# Mutating a nanobody against a DUF3846 protein

The target was a DUF3846 domain-containing protein from unclassified Caudoviricetes. Its site consisted largely of loops, with some strand and helix, and mixed acidic residues with hydrophobic patches.

Target sequence: MTNRLAVLLRTDGTLDQIDLGKTDRQALDALYSAIGCSAVDMIAIAPNLHLWVDDEALLDQDFTVDDEGRVTASAAVPNRYAGAIVTAVTQSILGQELYGNVVFTAGADEEGNTMGLRSDFVGTLEGWVAKIQPLLDDEEG

Starting nanobody sequence: QVQLVESGGGLVQPGRSLRLSCAASGYNIGLYKMAWYRQAPGKQRELVASIGYSGRAYYADSVKGRFTISRDNGKNTVYLQMNSLKPEDTAVYYCNVLGTDYWGQGTQVTVSS

This is the structural model for those sequences.
């Protein structure tokens, strides 16, 4: 039985279902374990879709800024699948990379508690990743 | 059109304070990590502070305890409160969408007796 469904999306595009449990502490521990971090941040990408990320994935020393102000990330692993999904959902155009493994949850209830995803949304995520994968393969090929 | 417009710079005496603002337009800052950088004459541009989606902040060691970055997503604005200013803080300060090539034009801060 899943108390609150979430979905982990790794940098290589693999998906896993995770259970956030019933309490805030259980949810936080599940997020830390799934993402592999000690601090998380949350982006509300739609009213009923939240994305949780490693808050420390991009420390200041992971960026190089050249004389023309161009920025290159040097150490962090971008999550291009998550980036494409966020871009499509939010119609964001600025190209800020997301880094590391990420977790999708639903939005918050009236009391501010993180909600679990509907089970049919897993198939939606799988479908989005399947559409994105050949686009990323083409960019690298 | 995406724009970042810094304001609040000026000439101040050592020990005084300034508050910089970065007004963003053309996008929702709530979807992005934001940063302040600075560049003194003849030096590389350096990160001063960054702020995450929910407000967690990171600071360069040289400003920790003196500067505070904040965001007001409702006003689409990022702030840098600069207290206990030193001559070494003299620089052009830039607002940036962290990890990207989107920059403001900069605002000059000069700390001099």
């Amino acid at each position: 039985m899943t108390n609150r469904l979430a979905v982990l999306l790794r940098t290589d595009g693999t998906l896993d279902q995770i259970d956030l449990g019933k309490t805030d502490r259980q949810a936080l521990d599940a997020l830390y374990s799934a993402i592999g971090c000690s601090a998380v941040d949350m982006i509300a990408i739609a009213p009923n879709l939240h994305l949780w990320v490693d808050d420390e994935a991009l420390l200041d020393q992971d960026f190089t800024v050249d004389d023309e102000g161009r920025v290159t990330a040097s150490a962090a692993v971008p999550n291009r699948y998550a980036g494409a999904i966020v871009t499509a959902v939010t119609q964001s155009i600025l190209g800020q990379e997301l880094y590391g493994n990420v977790v999708f949850t639903a939005g918050a209830d009236e009391e501010g508690n993180t909600m679990g995803l509907r089970s049919d949304f897993v198939g939606t995520l799988e479908g989005w990743v399947a559409k994105i994968q050949p686009l990323l393969d083409d960019e690298e090929g | 059109q995406v724009q970042l417009v810094e304001s609040g710079g000026g000439l101040v005496q050592p020990g005084r304070s300034l508050r910089l603002s970065c007004a963003a337009s053309g996008y929702n800052i709530g979807l992005y990590k934001m940063a302040w950088y600075r560049q003194a004459p003849g030096k590389q541009r350096e990160l001063v502070a960054s702020i995450g989606y929910s407000g967690r902040a990171y600071y360069a060691d040289s400003v920790k305890g003196r500067f505070t970055i904040s965001r007001d997503n409702g006003k689409n604005t990022v702030y840098l409160q600069m207290n206990s200013l030193k001559p070494e803080d003299t620089a052009v300060y830039y607002c940036n969408v962290l990890g990207t090539d989107y920059w403001g034009q900069g605002t000059q801060v000069t700390v001099s007796s």

All structures and outcomes were computed predictions, untested by experiment. Numbering ran sequentially along each chain, without an antibody scheme. Each step mutated the template, meaning the best design up to that point.

## Step 1

Mutating lysine 33 to leucine in CDR1 was predicted to be very harmful. The lysine had hydrogen-bonded to the backbone of target Asp55 and, through its own backbone, to target Gln96. The variant had no reliable pose, suggesting that this template depended on the Asp55 bond.

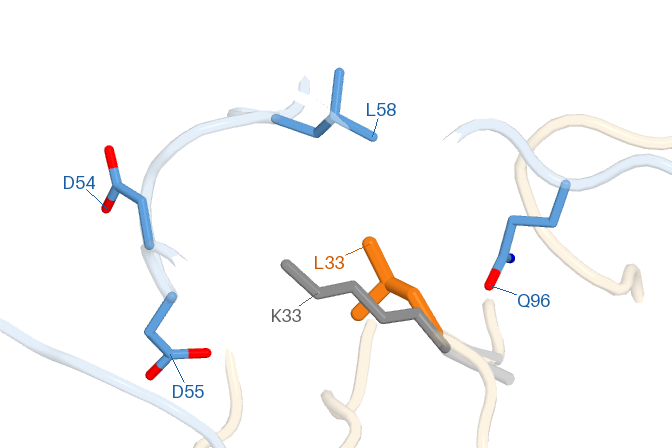
Lysine 33 (gray) to leucine (orange), overlaid on the template pose, with target Asp55, Leu58 and Gln96 (blue). Each close-up shows one of several predicted models, with close polar atoms joined by dashes; the text goes by what most predictions agree on, which may be fewer bonds.

## Step 2

Changing glycine 99 to phenylalanine in CDR3 scored far below the template. The glycine had only grazed target Phe63 and Val71. A ring might have suited these nonpolar neighbors, but the variant could not be placed confidently, perhaps for lack of room.

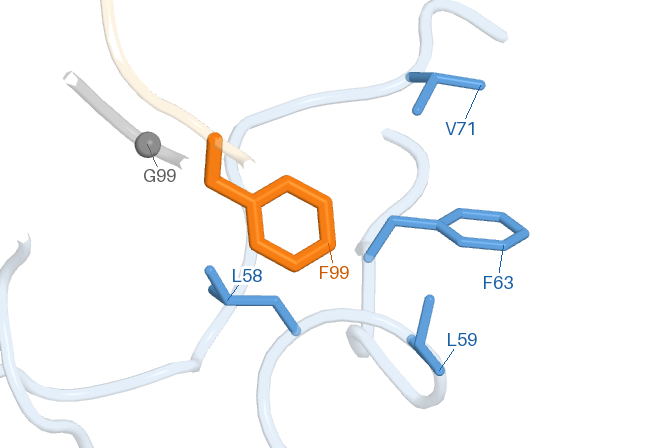
Glycine 99 to phenylalanine, with target Leu58, Phe63 and Val71.

## Step 3

Together, tyrosine 27 to phenylalanine in CDR1 and tyrosine 53 to asparagine and serine 54 to asparagine in CDR2 were expected to reduce affinity sharply. Binder Tyr27 had rested on target Leu94. Binder Tyr53 had covered target Asp41, Ile43 and Val53, while its backbone and Ser54 hydrogen-bonded to that aspartate. Losing the ring from this strand surface may have mattered, but the pose was uncertain and no mutation was isolated.

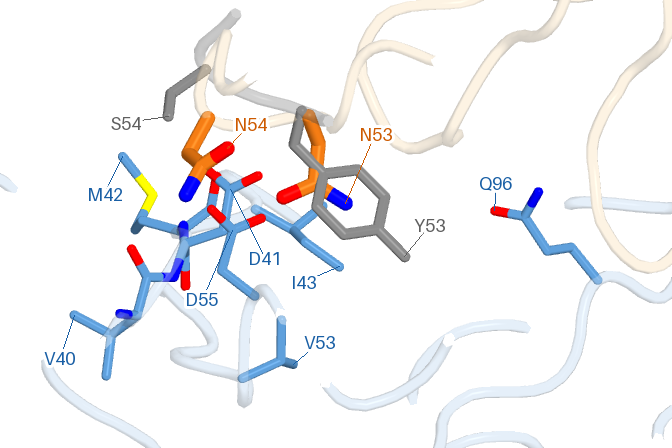
Tyrosine 53 and serine 54 to asparagine, overlaid on the template pose, with target Asp41, Ile43 and Val53.

## Step 4

Combining lysine 33 to threonine, tyrosine 53 to leucine and tyrosine 58 to isoleucine was predicted to be severely damaging. Binder Tyr58, in CDR2, had made no consistent contact. The other replacements were possibly too short to reach target Asp55 or cover Ile43, although no dependable pose emerged to show this.

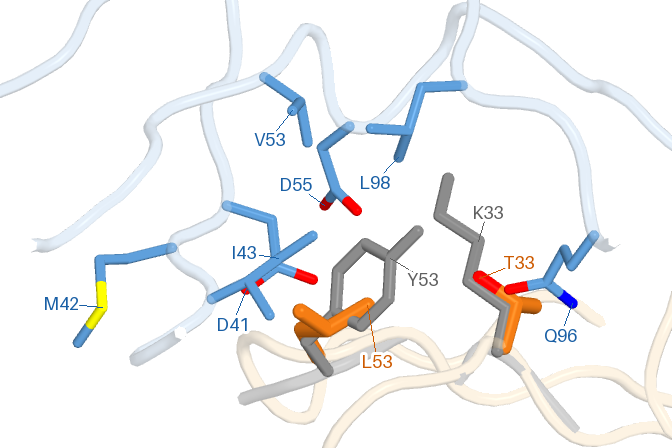
Tyrosine 53 to leucine and lysine 33 to threonine, overlaid on the template pose, with target Ile43 and Asp55.

## Step 5

Mutating glycine 99 to isoleucine was expected to hurt greatly, and the binding mode became unclear. A branched side chain may have restricted the CDR3 backbone near target Phe63 and Val71.

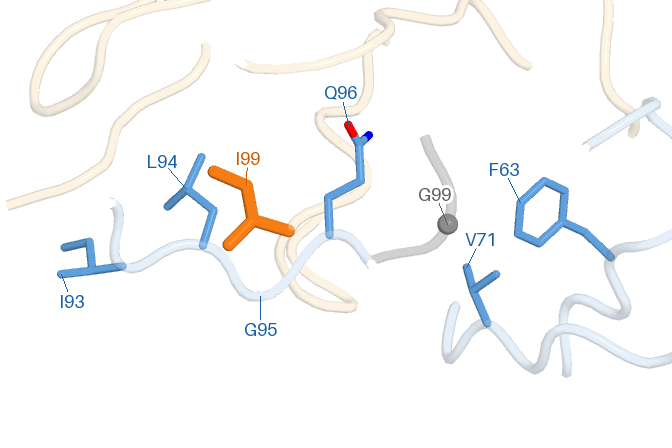
Glycine 99 to isoleucine, overlaid on the template pose, with target Phe63, Val71 and Gln96.

## Step 6

Changing glycine 99 to tyrosine scored below the template, though less drastically than phenylalanine or isoleucine. Again the placement was unreliable. All three results suggested that the loop needed glycine's small size or flexibility.

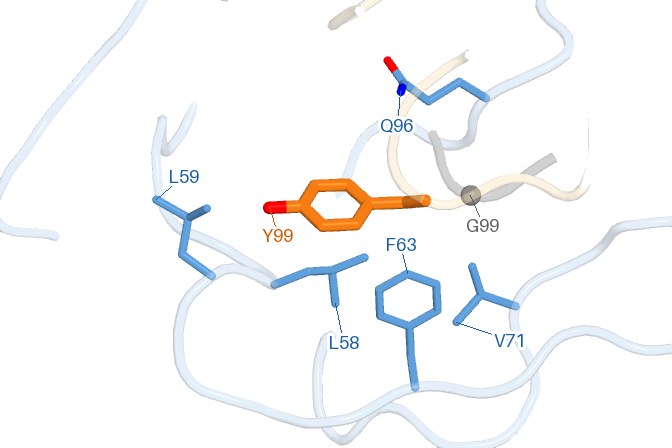
Glycine 99 to tyrosine, with target Leu58, Phe63 and Val71.

## Step 7

Mutating tyrosine 27 to isoleucine was predicted to be harmful. The tyrosine had lain against target Leu94, and retaining a hydrophobic side chain was not sufficient. Without a trustworthy pose, the contacts could not explain why.

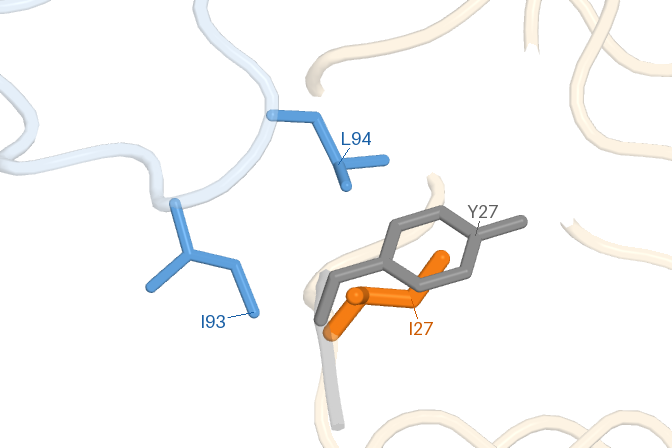
Tyrosine 27 to isoleucine, with target Ile93 and Leu94.

## Step 8

A variant with leucine 31 to isoleucine, tyrosine 53 to aspartate and arginine 56 to leucine scored far below the template. CDR1 Leu31 had touched target Thr90, and CDR2 Arg56 had formed salt bridges with target Asp55 and Glu56. The new pose was uncertain, but removing a positive charge and adding a negative one near target Asp41 plausibly suited this acidic surface poorly.

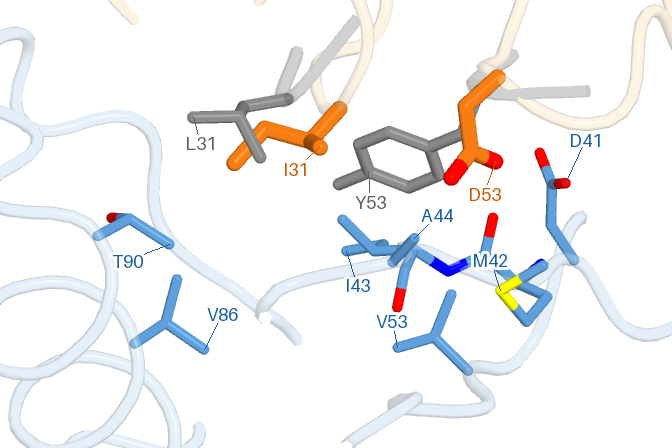
Tyrosine 53 to aspartate and leucine 31 to isoleucine, overlaid on the template pose, with target Asp41, Ile43 and Thr90.

## Step 9

Changing glycine 30 to arginine in CDR1 was expected to enhance affinity, and this variant became the template. Whereas glycine had merely brushed target Ile43, arginine hydrogen-bonded to the backbone of target Ala44. Its long side chain probably brought a donor within reach of that backbone.

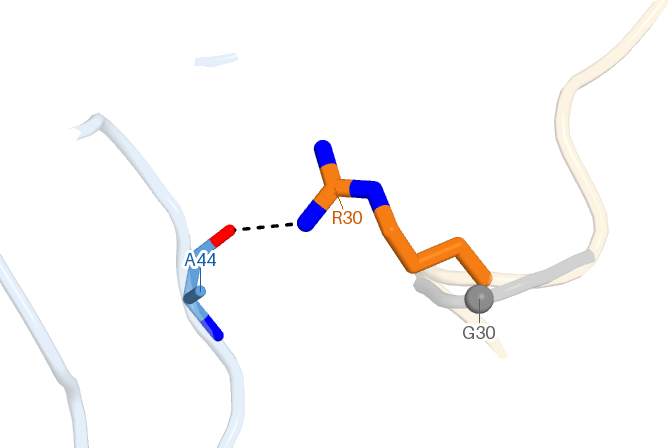
Glycine 30 to arginine, with target Ala44.

## Step 10

The CDR1 mutations glycine 26 to valine, tyrosine 32 to phenylalanine and lysine 33 to threonine were jointly predicted to be very damaging. Binder Gly26 had scarcely met target Ile93, while binder Tyr32 had hydrogen-bonded to the target backbone at Ile93 and Leu94. Removing its hydroxyl and the Lys33 amine may have cost polar anchors, although no convincing pose was obtained.

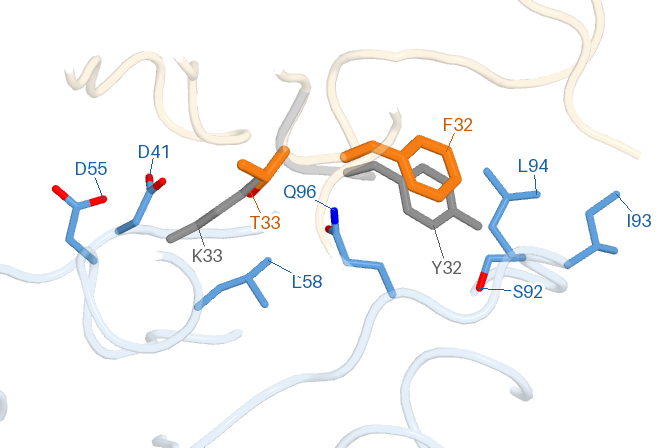
Tyrosine 32 to phenylalanine and lysine 33 to threonine, overlaid on the template pose, with target Asp55, Ile93 and Leu94.

## Step 11

Mutating leucine 31 to phenylalanine was predicted to be harmless but offered no clear gain, so it was not kept. Both side chains leaned on target Thr90. Binder Tyr32 gained contact with target Ser92, perhaps offsetting the loss of the Arg30 bond to target Ala44 and of Tyr58 packing against target Glu56.

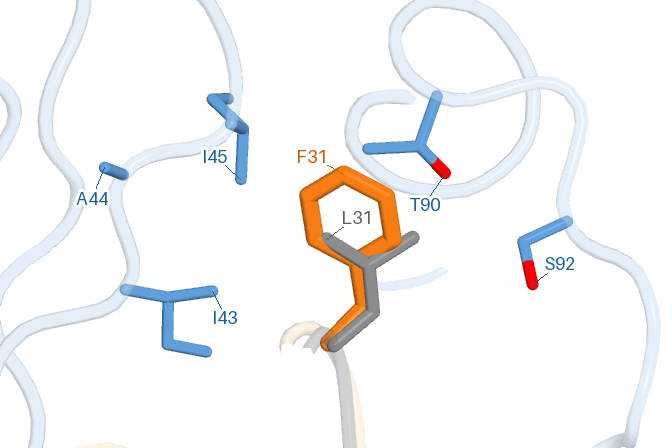
Leucine 31 to phenylalanine, with target Ile45, Thr90 and Ser92.

## Step 12

Repeated on the Arg30 template, lysine 33 to leucine was again expected to hurt badly. Here the lysine had touched target Leu58 as well as bonding to Asp55 and Gln96. The variant's pose was unreliable, consistent with continued dependence on the lysine side chain.

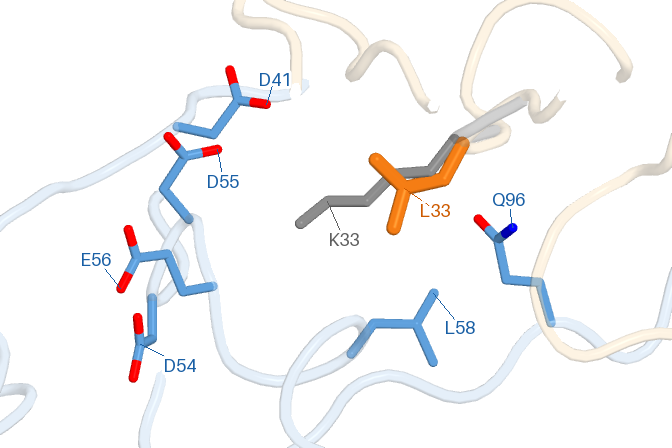
Lysine 33 to leucine, overlaid on the template pose, with target Asp55, Leu58 and Gln96.

## Step 13

Together, tyrosine 27 to serine, tyrosine 32 to serine and tyrosine 58 to arginine were predicted to be advantageous, and all entered the template. Binder Tyr58 had by now hydrogen-bonded to target Asp55 and lain against Glu56 and Leu59. Arginine kept the Leu59 contact and formed a salt bridge with Asp55.

Both serines gave up the tyrosines' contacts with target Leu94, although Ser32 still met target Gln96. Binder Val2 and Val97 also left Leu94, and Lys33 left target Leu58. Meanwhile, binder Leu31 gained target Val86 and Leu94, and binder Tyr102 gained target Gly95. Either charge pairing or CDR1 repacking could have produced the benefit.

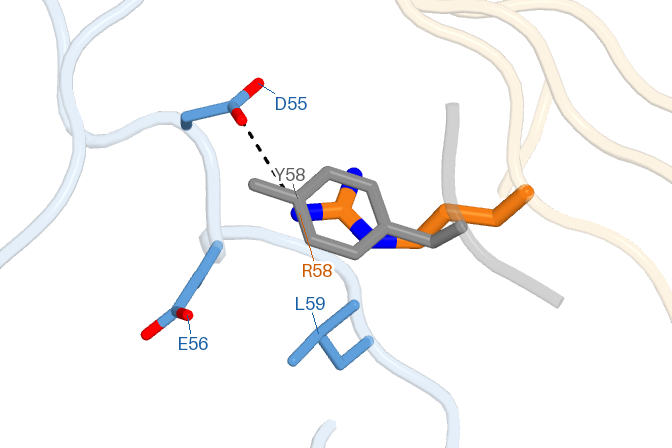
Tyrosine 58 to arginine, with target Asp55, Glu56 and Leu59.

## Step 14

Combining arginine 30 to lysine, glycine 52 to alanine and arginine 56 to asparagine was expected to reduce affinity greatly. The arginines had engaged target Ala44 and Asp55, respectively, and CDR2 Gly52 had skimmed target Asp41. Losing the Arg56 salt bridge was a plausible cause, but the doubtful pose left the question open.

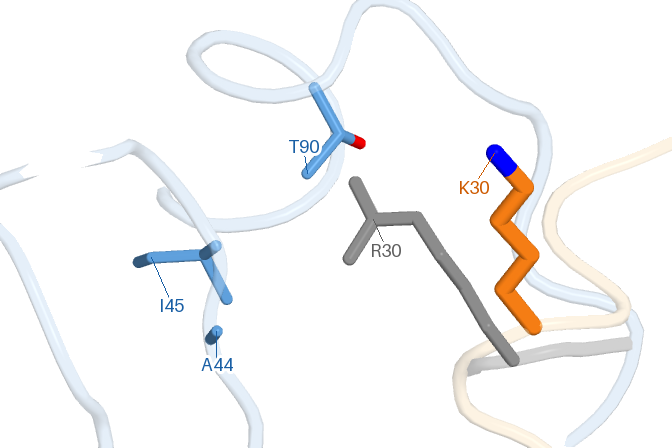
Arginine 30 to lysine, overlaid on the template pose, with target Ala44, Ile45 and Thr90.

## Step 15

With arginine 30 to asparagine, serine 54 to arginine and threonine 100 to serine, the design scored far below the template. Binder Asn30 lost the bond to target Ala44, and CDR3 Ser100 lost threonine's packing against target Gln96. Binder Arg54 exchanged hydrogen bonds to target Asp41 for a salt bridge and touched target Met42. Among other shifts, binder Lys33 paired with target Asp55 and binder Leu31 left target Val86. The new charge pairs apparently did not compensate for the losses.

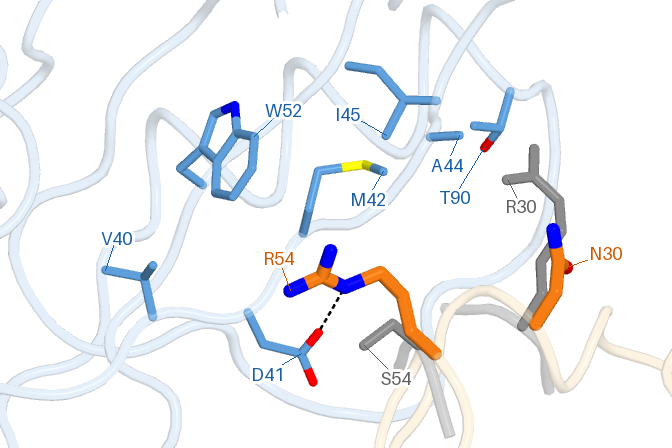
Serine 54 to arginine and arginine 30 to asparagine, with target Asp41, Met42 and Ala44.

## Step 16

Mutating lysine 33 to leucine was this time predicted to be helpful, and it was retained. Leucine gave up lysine's bonds to the target backbone at Asp55 and Ala57, but nestled against target Leu58 and Gln96 and kept its main-chain bond to Gln96. Binder Arg58 added a salt bridge with target Glu56, while binder Ser32 and Tyr53 lost their Gln96 contacts. The step 13 mutations had apparently made lysine dispensable, possibly because Arg58 now held the acidic loop.

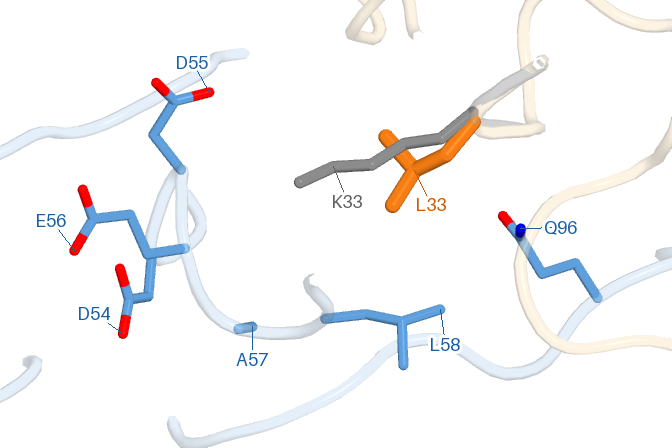
Lysine 33 to leucine, with target Asp55, Leu58 and Gln96.

## The resulting design

The best design came from step 16 and scored far above the start, with a confidently predicted interface. It carried the new residues Ser27, Arg30, Ser32, Leu33 and Arg58.

Final sequence: QVQLVESGGGLVQPGRSLRLSCAASGSNIRLSLMAWYRQAPGKQRELVASIGYSGRARYADSVKGRFTISRDNGKNTVYLQMNSLKPEDTAVYYCNVLGTDYWGQGTQVTVSS

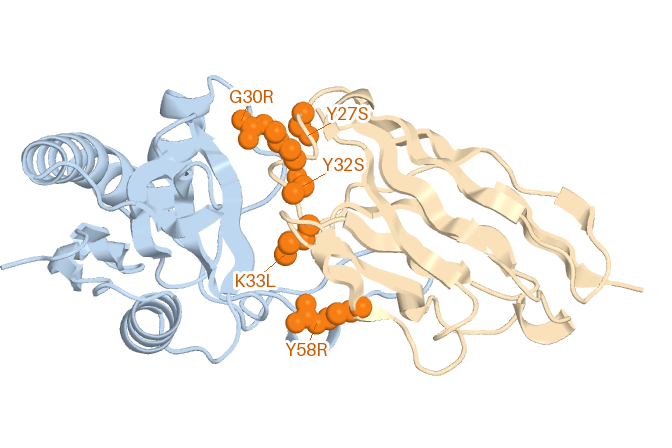
The final complex, with the target pale blue, the binder pale orange and side chains differing from the start as orange spheres.

## What the predictions favored

The predictions favored arginines at binder positions 56 and 58 facing target Asp55 and Glu56, and another at 30 reaching the target backbone at Ala44. Binder Tyr53 and Ser54 supplied an aromatic ring and a small hydrogen-bonding group around target Asp41, although neither was mutated alone.

Hydrophobic side chains carried much of the remaining interface. Binder Leu31 met target Val86, Thr90 and Leu94, and phenylalanine was tolerated there in an earlier template. Binder Leu33 and Leu98 contacted target Leu58 while their backbones bonded to target Gln96, and framework Tyr37 and Trp103 covered target Val65.

The predictions argued against bulky residues at binder position 99 and against combinations removing Arg30, Tyr53, Ser54 or Arg56. Position 33 depended on its surroundings: leucine was favored alongside Ser27, Ser32 and Arg58, but without that set, lysine was better kept.